Design review of a minibinder against a Hymenobacter DjlA domain protein

The target is the co-chaperone DjlA N-terminal domain-containing protein from Hymenobacter.

Target sequence: MLHSLDSVACRSDGYVTEAVDEAAATIWHQQFTLLLKYLQQHPESCLRERVVWGTSAHMSTADNRAQALATFRATALDSARRAGLSSTEMVFLQKILGEVNPARLD

Starting binder sequence: MDNELVQIIFTLLRAALKILRSMKRKRRRRRYGPKGASISIILPILKFVEELAEYLYERGSLSEEEYQELKDGIHEIKEEIAQ

All structures here are models, and every effect on binding is a computed estimate that no experiment has checked.

The first candidate swaps binder Leu12 to Arg and Leu52 to Asn, replacing leucines that touch target Ala19 and Met1, respectively. Computed binding goes down sharply, and the starting design remains the incumbent. No reliable bound arrangement emerges, probably because polar groups suit these nonpolar contacts poorly, though either swap could be responsible.

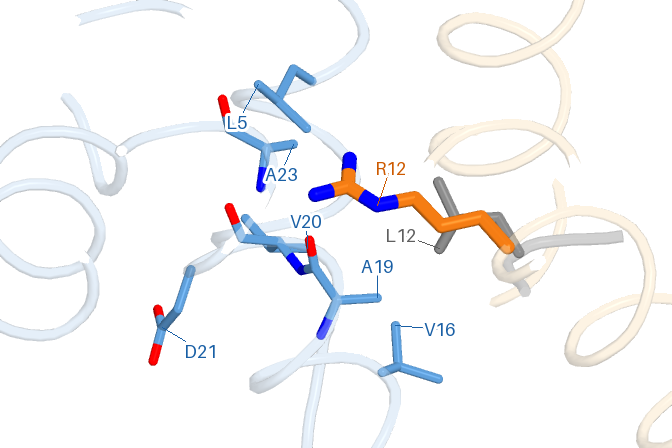
Leu12 to Arg, overlaid on the incumbent's pose, with the old side chain gray, the new one orange and nearby target residues, including Ala19, Val20 and Ala23, blue. In every panel, a dashed line is a polar contact in that particular model; the text follows the consensus of the predictions, so the two can differ.

Binder Lys18 to Arg alters a first-helix residue lying against target Tyr15. The candidate ranks better and becomes the incumbent. Arg18 keeps the positive charge but holds no consistent target contact in this model, so the contacts do not explain the gain.

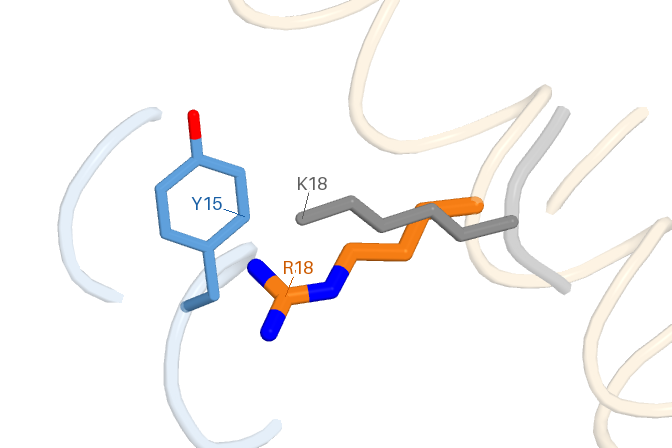
Lys18 to Arg, shown with target Tyr15.

On the binder's second helix, Phe48 to Tyr comes with Leu52 to Met. Phe48 touches target Met1, Ser4 and Leu5, while Leu52 shares Met1. The pair is computed to be strongly unfavorable, and the binder's placement becomes uncertain. Burying tyrosine's hydroxyl may be costly, but the methionine could also contribute.

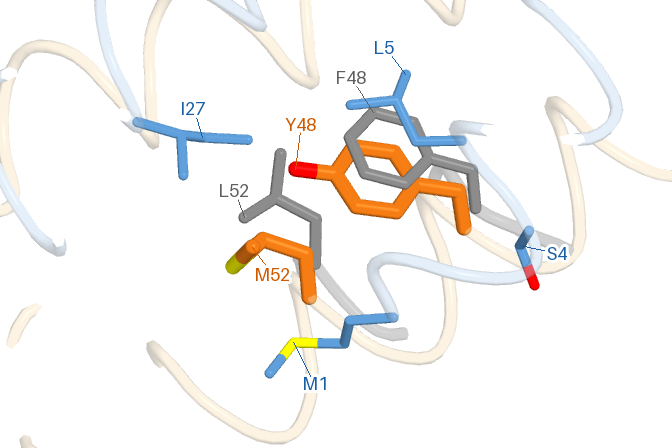
Phe48 to Tyr and Leu52 to Met, with target Met1, Ser4, Leu5 and Ile27.

Binder Pro44, which meets target Ser7 from the second helix, changes to Leu. This candidate is predicted to bind worse. Leu44 keeps Ser7, but elsewhere binder Ile41 and Lys47 lose target Ser12 and Ser4, while binder Ile8 and Thr11 gain target Thr26 and Ala19. Replacing proline may shift how the helices sit.

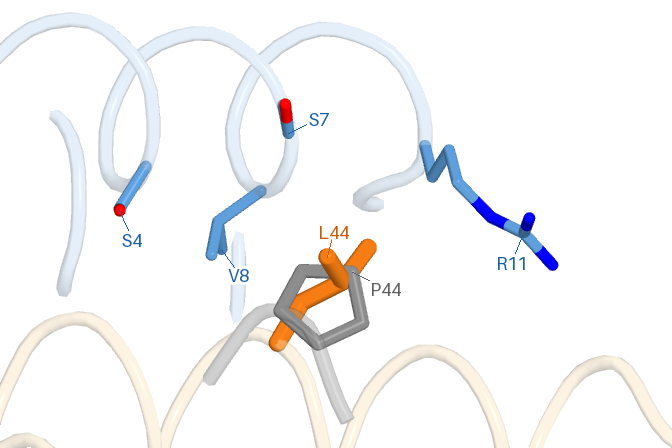
Pro44 to Leu, with target Ser4, Ser7, Val8 and Arg11.

Binder Ser22 to Asp adds a negative charge at a first-helix position with no lasting target contact. Computed binding is essentially unchanged, and Ser22 stays. The aspartate also finds no partner, which likely explains the indifference.

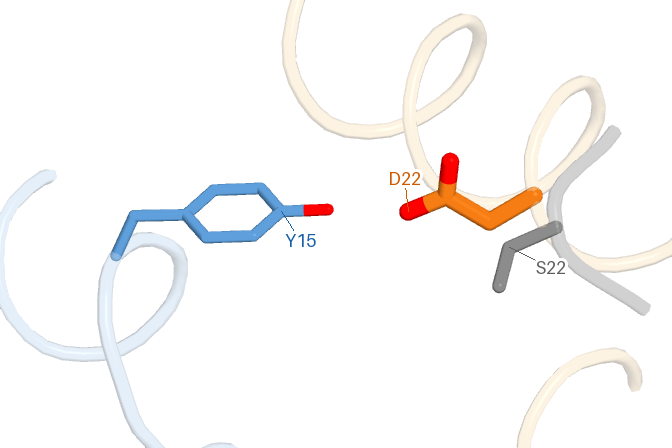
Ser22 to Asp, shown with target Tyr15.

Binder Ile8 to Phe and Leu12 to Ser change the first helix where Ile8 rests against target Glu22 and Ala23, and Leu12 against Ala19. The candidate ranks far worse and cannot be placed reliably. Crowding by the ring, lost nonpolar surface at position 12, or both could account for this.

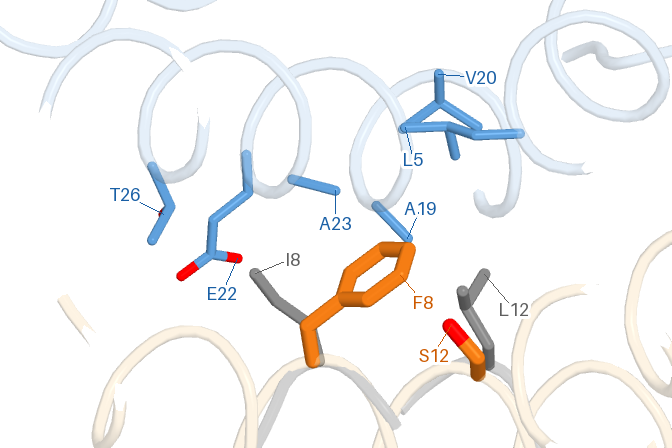
Ile8 to Phe and Leu12 to Ser, overlaid on the incumbent's pose near target Ala19, Glu22 and Ala23.

Binder Pro44 to Gln puts a polar side chain at the contact with target Ser7. Computed binding goes down. Gln44 retains Ser7, and binder Leu5, Ile8 and Ile19 pick up target Gln30, Thr26 and Val16. These added contacts do not explain the loss, although two unfavorable replacements suggest that compact, rigid proline suits this incumbent.

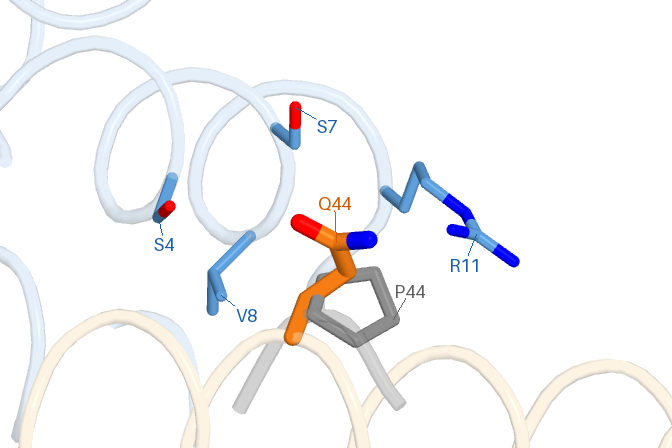
Pro44 to Gln, with target Ser4, Ser7, Val8 and Arg11.

Binder Phe48 to Glu exchanges the ring against target Met1, Ser4 and Leu5 for an acid. The swap is computed to be unfavorable. The binder adopts a different pose, in which Glu48 touches and hydrogen-bonds to Ser4 but leaves Met1 and Leu5. The polar bond apparently cannot replace the hydrophobic packing.

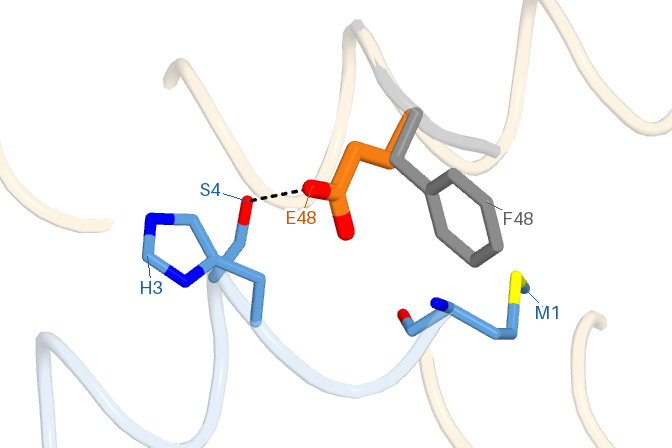
Phe48 to Glu, with the incumbent overlaid on the new pose beside target Met1, His3 and Ser4.

Binder Glu51 to Arg reverses the charge of a second-helix residue that touches target Met1 and hydrogen-bonds to its backbone and to Ser4. The candidate is predicted to bind far worse, with no well-defined pose. Arginine is longer and donates hydrogen bonds where glutamate accepts them, a likely mismatch here.

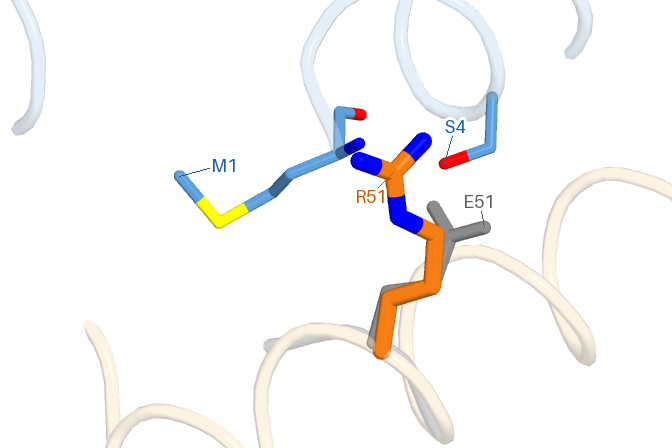
Glu51 to Arg, overlaid on the incumbent's pose beside target Met1 and Ser4.

Binder Ser40 to Glu accompanies Leu52 to Tyr in the second helix. Ser40 grazes target Arg11, and Leu52 contacts target Met1. The candidate ranks worse. Glu40 still only grazes Arg11, whereas Tyr52 reaches target Met1, Ile27 and Gln31, hydrogen-bonding to the last. Binder Leu5 and Tyr55 also gain contacts, so the decline has no evident explanation at the interface.

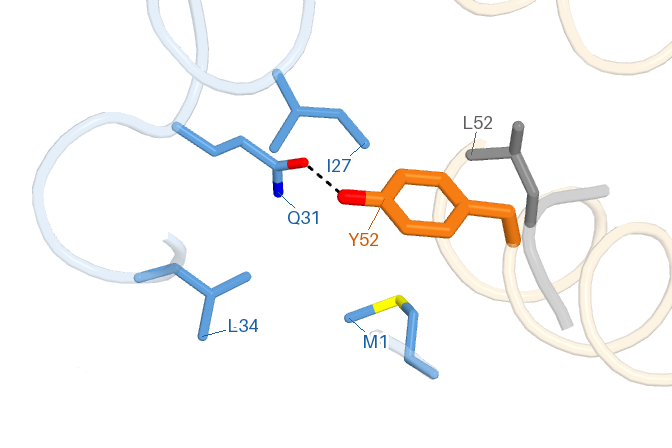
Leu52 to Tyr, with target Met1, Ile27, Gln31 and Leu34.

Binder Met1 to Asp is paired with Leu12 to Phe. The methionine, in the opening loop, brushes target Gln30, and the leucine touches target Ala19. Computed binding goes up sharply, and both swaps enter the incumbent. Phe12 spans target Leu5, Ala19, Val20 and Ala23, while Asp1 makes a backbone hydrogen bond to Gln30. Binder Ile8 and Thr11 gain target Thr26 and Ala19. Fuller coverage of a hydrophobic patch is a plausible cause, though neither swap is tested alone.

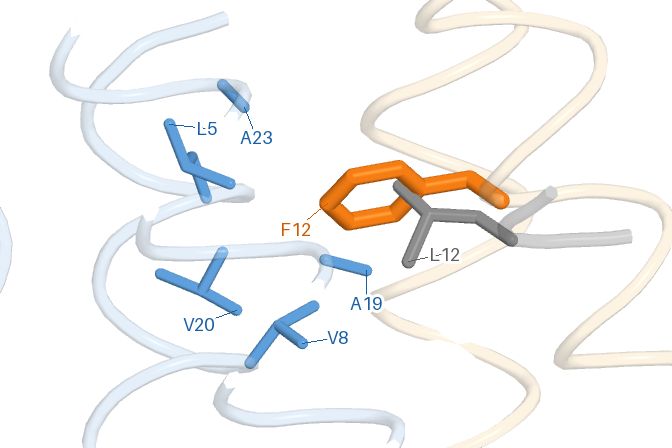
Leu12 to Phe, with target Leu5, Val8, Ala19, Val20 and Ala23.

Binder Glu51 to Tyr places a ring where the acid hydrogen-bonds to target Ser4 and the Met1 backbone. This is computed to be highly unfavorable, leaving no dependable pose. As with arginine, the side chain may be too bulky for this polar site.

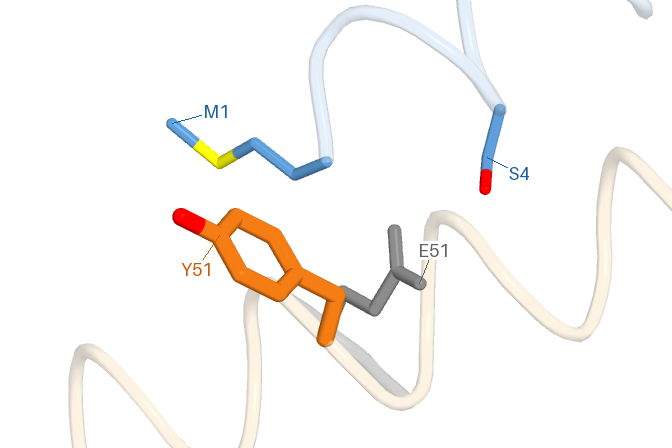
Glu51 to Tyr, overlaid on the incumbent's pose beside target Met1 and Ser4.

Binder Thr11 to Arg and Pro44 to Leu change residues touching target Ala19 and Ser7, respectively. The candidate is predicted to bind better and becomes the incumbent. Binder Arg11 keeps Ala19 and forms a salt bridge with target Glu22, while Leu44 touches target Ser7 and Arg11. Binder Ser40 loses a backbone hydrogen bond to target Arg11, and binder Ile41 loses target Ser12 and Val16. Since Leu44 alone ranks worse, the salt bridge may drive the gain, but that comparison comes from an earlier incumbent.

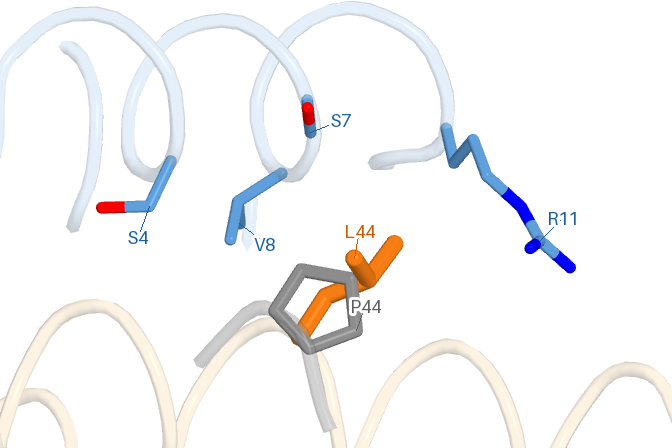
Pro44 to Leu, shown among target Ser4, Ser7, Val8 and Arg11.

Binder Ala37 to Lys lengthens a second-helix residue that just reaches target Arg11. The candidate ranks about level, and Ala37 stays. Lys37 has no persistent target contact, so its charge probably remains in solvent.

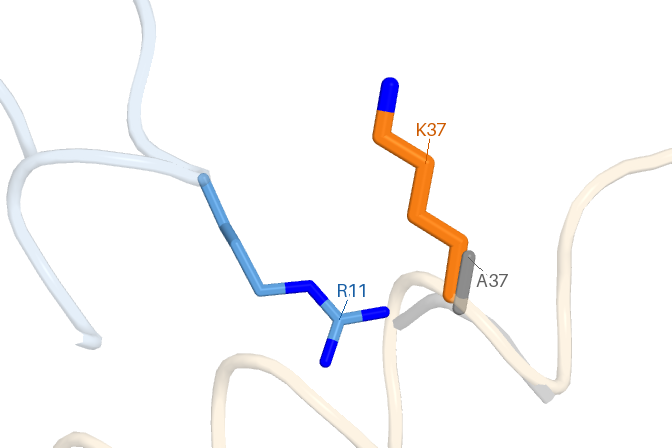
Ala37 to Lys, shown with target Arg11.

Binder Ile19 to Leu reshapes a first-helix side chain resting on target Tyr15 and Val16. Computed binding holds about steady, and the swap is not kept. Leu19 preserves both contacts and adds a backbone hydrogen bond to Tyr15, suggesting that either aliphatic shape fits.

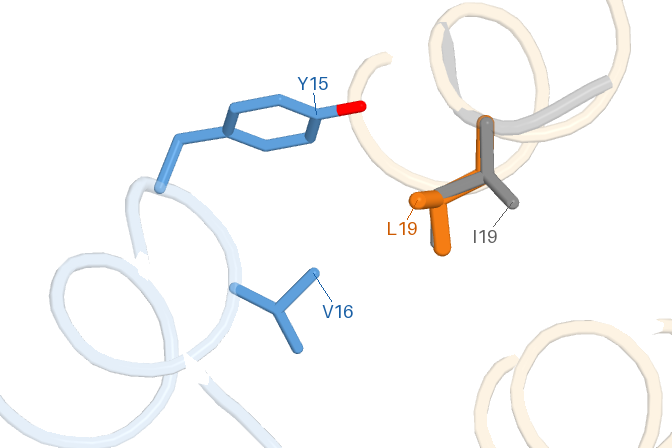
Ile19 to Leu, with target Tyr15 and Val16.

Binder Glu51 to Asn comes with Tyr55 to Glu. Both old residues touch target Met1; Glu51 hydrogen-bonds to its backbone and to Ser4, and Tyr55 to target Gln31. The candidate ranks about the same, so the incumbent stands. Asn51 keeps the Met1 contact and Ser4 bond but loses the backbone bond. Glu55 only skims Met1 and Gln31, and binder Lys47 loses Ser4. A modest polar residue that reaches Ser4 may suffice at position 51, unless the swaps offset each other.

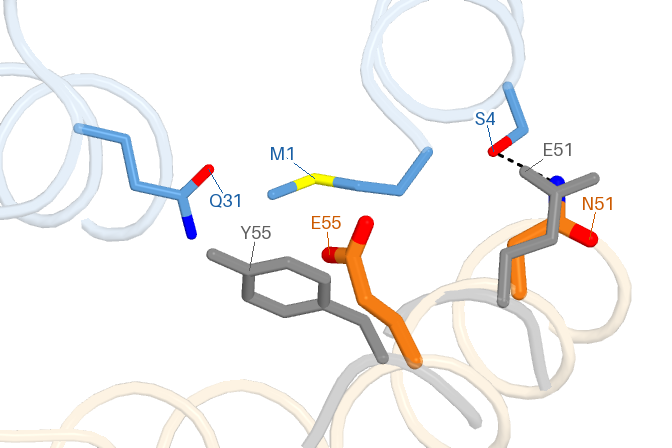
Glu51 to Asn and Tyr55 to Glu, with target Met1, Ser4 and Gln31.

Binder Glu4 to Asp shortens a first-helix acid that hydrogen-bonds to target Gln30. Predicted binding hardly moves, and Glu4 stays. Asp4 makes only glancing contact with target Thr26 and Gln30, so the lost bond probably contributes little.

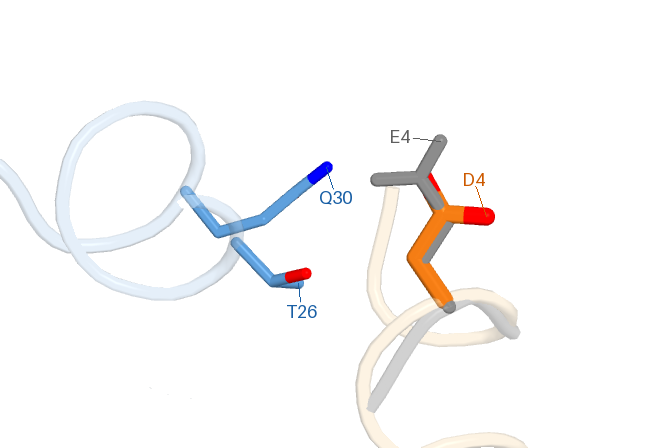
Glu4 to Asp, with target Thr26 and Gln30.

Binder Phe48 to Glu, now on the current incumbent, again removes the ring against target Met1, Ser4 and Leu5. Computed binding goes down steeply, and no trustworthy pose remains. The likely cause is a charge placed against largely nonpolar surface.

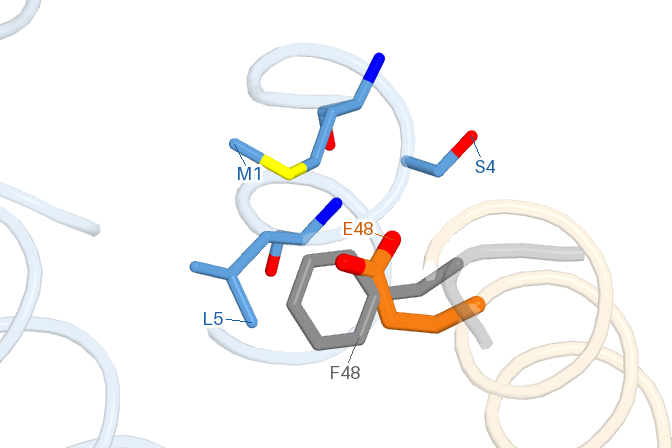
Phe48 to Glu, with target Met1, Ser4 and Leu5.

The best design carries Met1 to Asp, Thr11 to Arg, Leu12 to Phe, Lys18 to Arg and Pro44 to Leu. It is predicted to bind far better than the start, with a confidently modeled interface in which binder Arg18 does touch target Tyr15.

Final binder sequence: DDNELVQIIFRFLRAALRILRSMKRKRRRRRYGPKGASISIILLILKFVEELAEYLYERGSLSEEEYQELKDGIHEIKEEIAQ

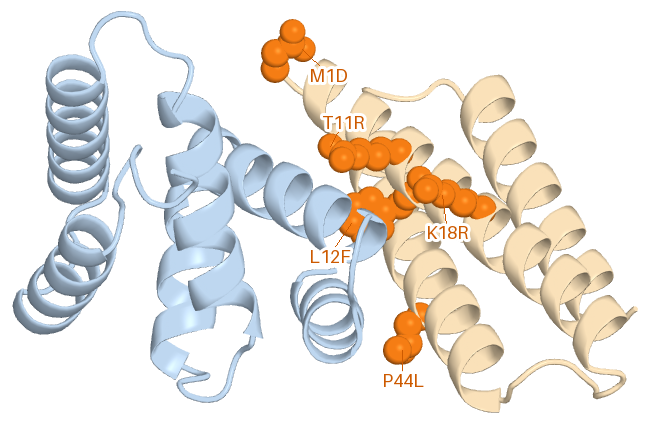
The final complex, with the target pale blue, the binder pale orange and side chains that differ from the start as orange spheres.

The predictions favor two binder helices that present hydrophobic side chains, with polar partners alongside. On the first, they favor Phe12 over target Leu5, Ala19, Val20 and Ala23, supported by binder Ile8 and by binder Arg11 opposite target Glu22. Either Ile or Leu serves at position 19. On the second, they favor Phe48 against target Met1, Ser4 and Leu5, with binder Leu52 nearby and a modest hydrogen-bonding residue, Glu or possibly Asn, at position 51 for target Ser4. Binder Ile41 and Ile45 cover target Val8 but are never varied, and Leu44 has support only alongside binder Arg11.

The predictions argue against an acid at binder position 48 and bulky Arg or Tyr at 51. Less certainly, because the evidence comes from paired swaps, they disfavor polar residues at 12, Phe at 8, Tyr at 48 and replacements for Leu52. The swaps at positions 4, 22 and 37 make little computed difference, and added contacts alone are a poor guide to better predicted binding.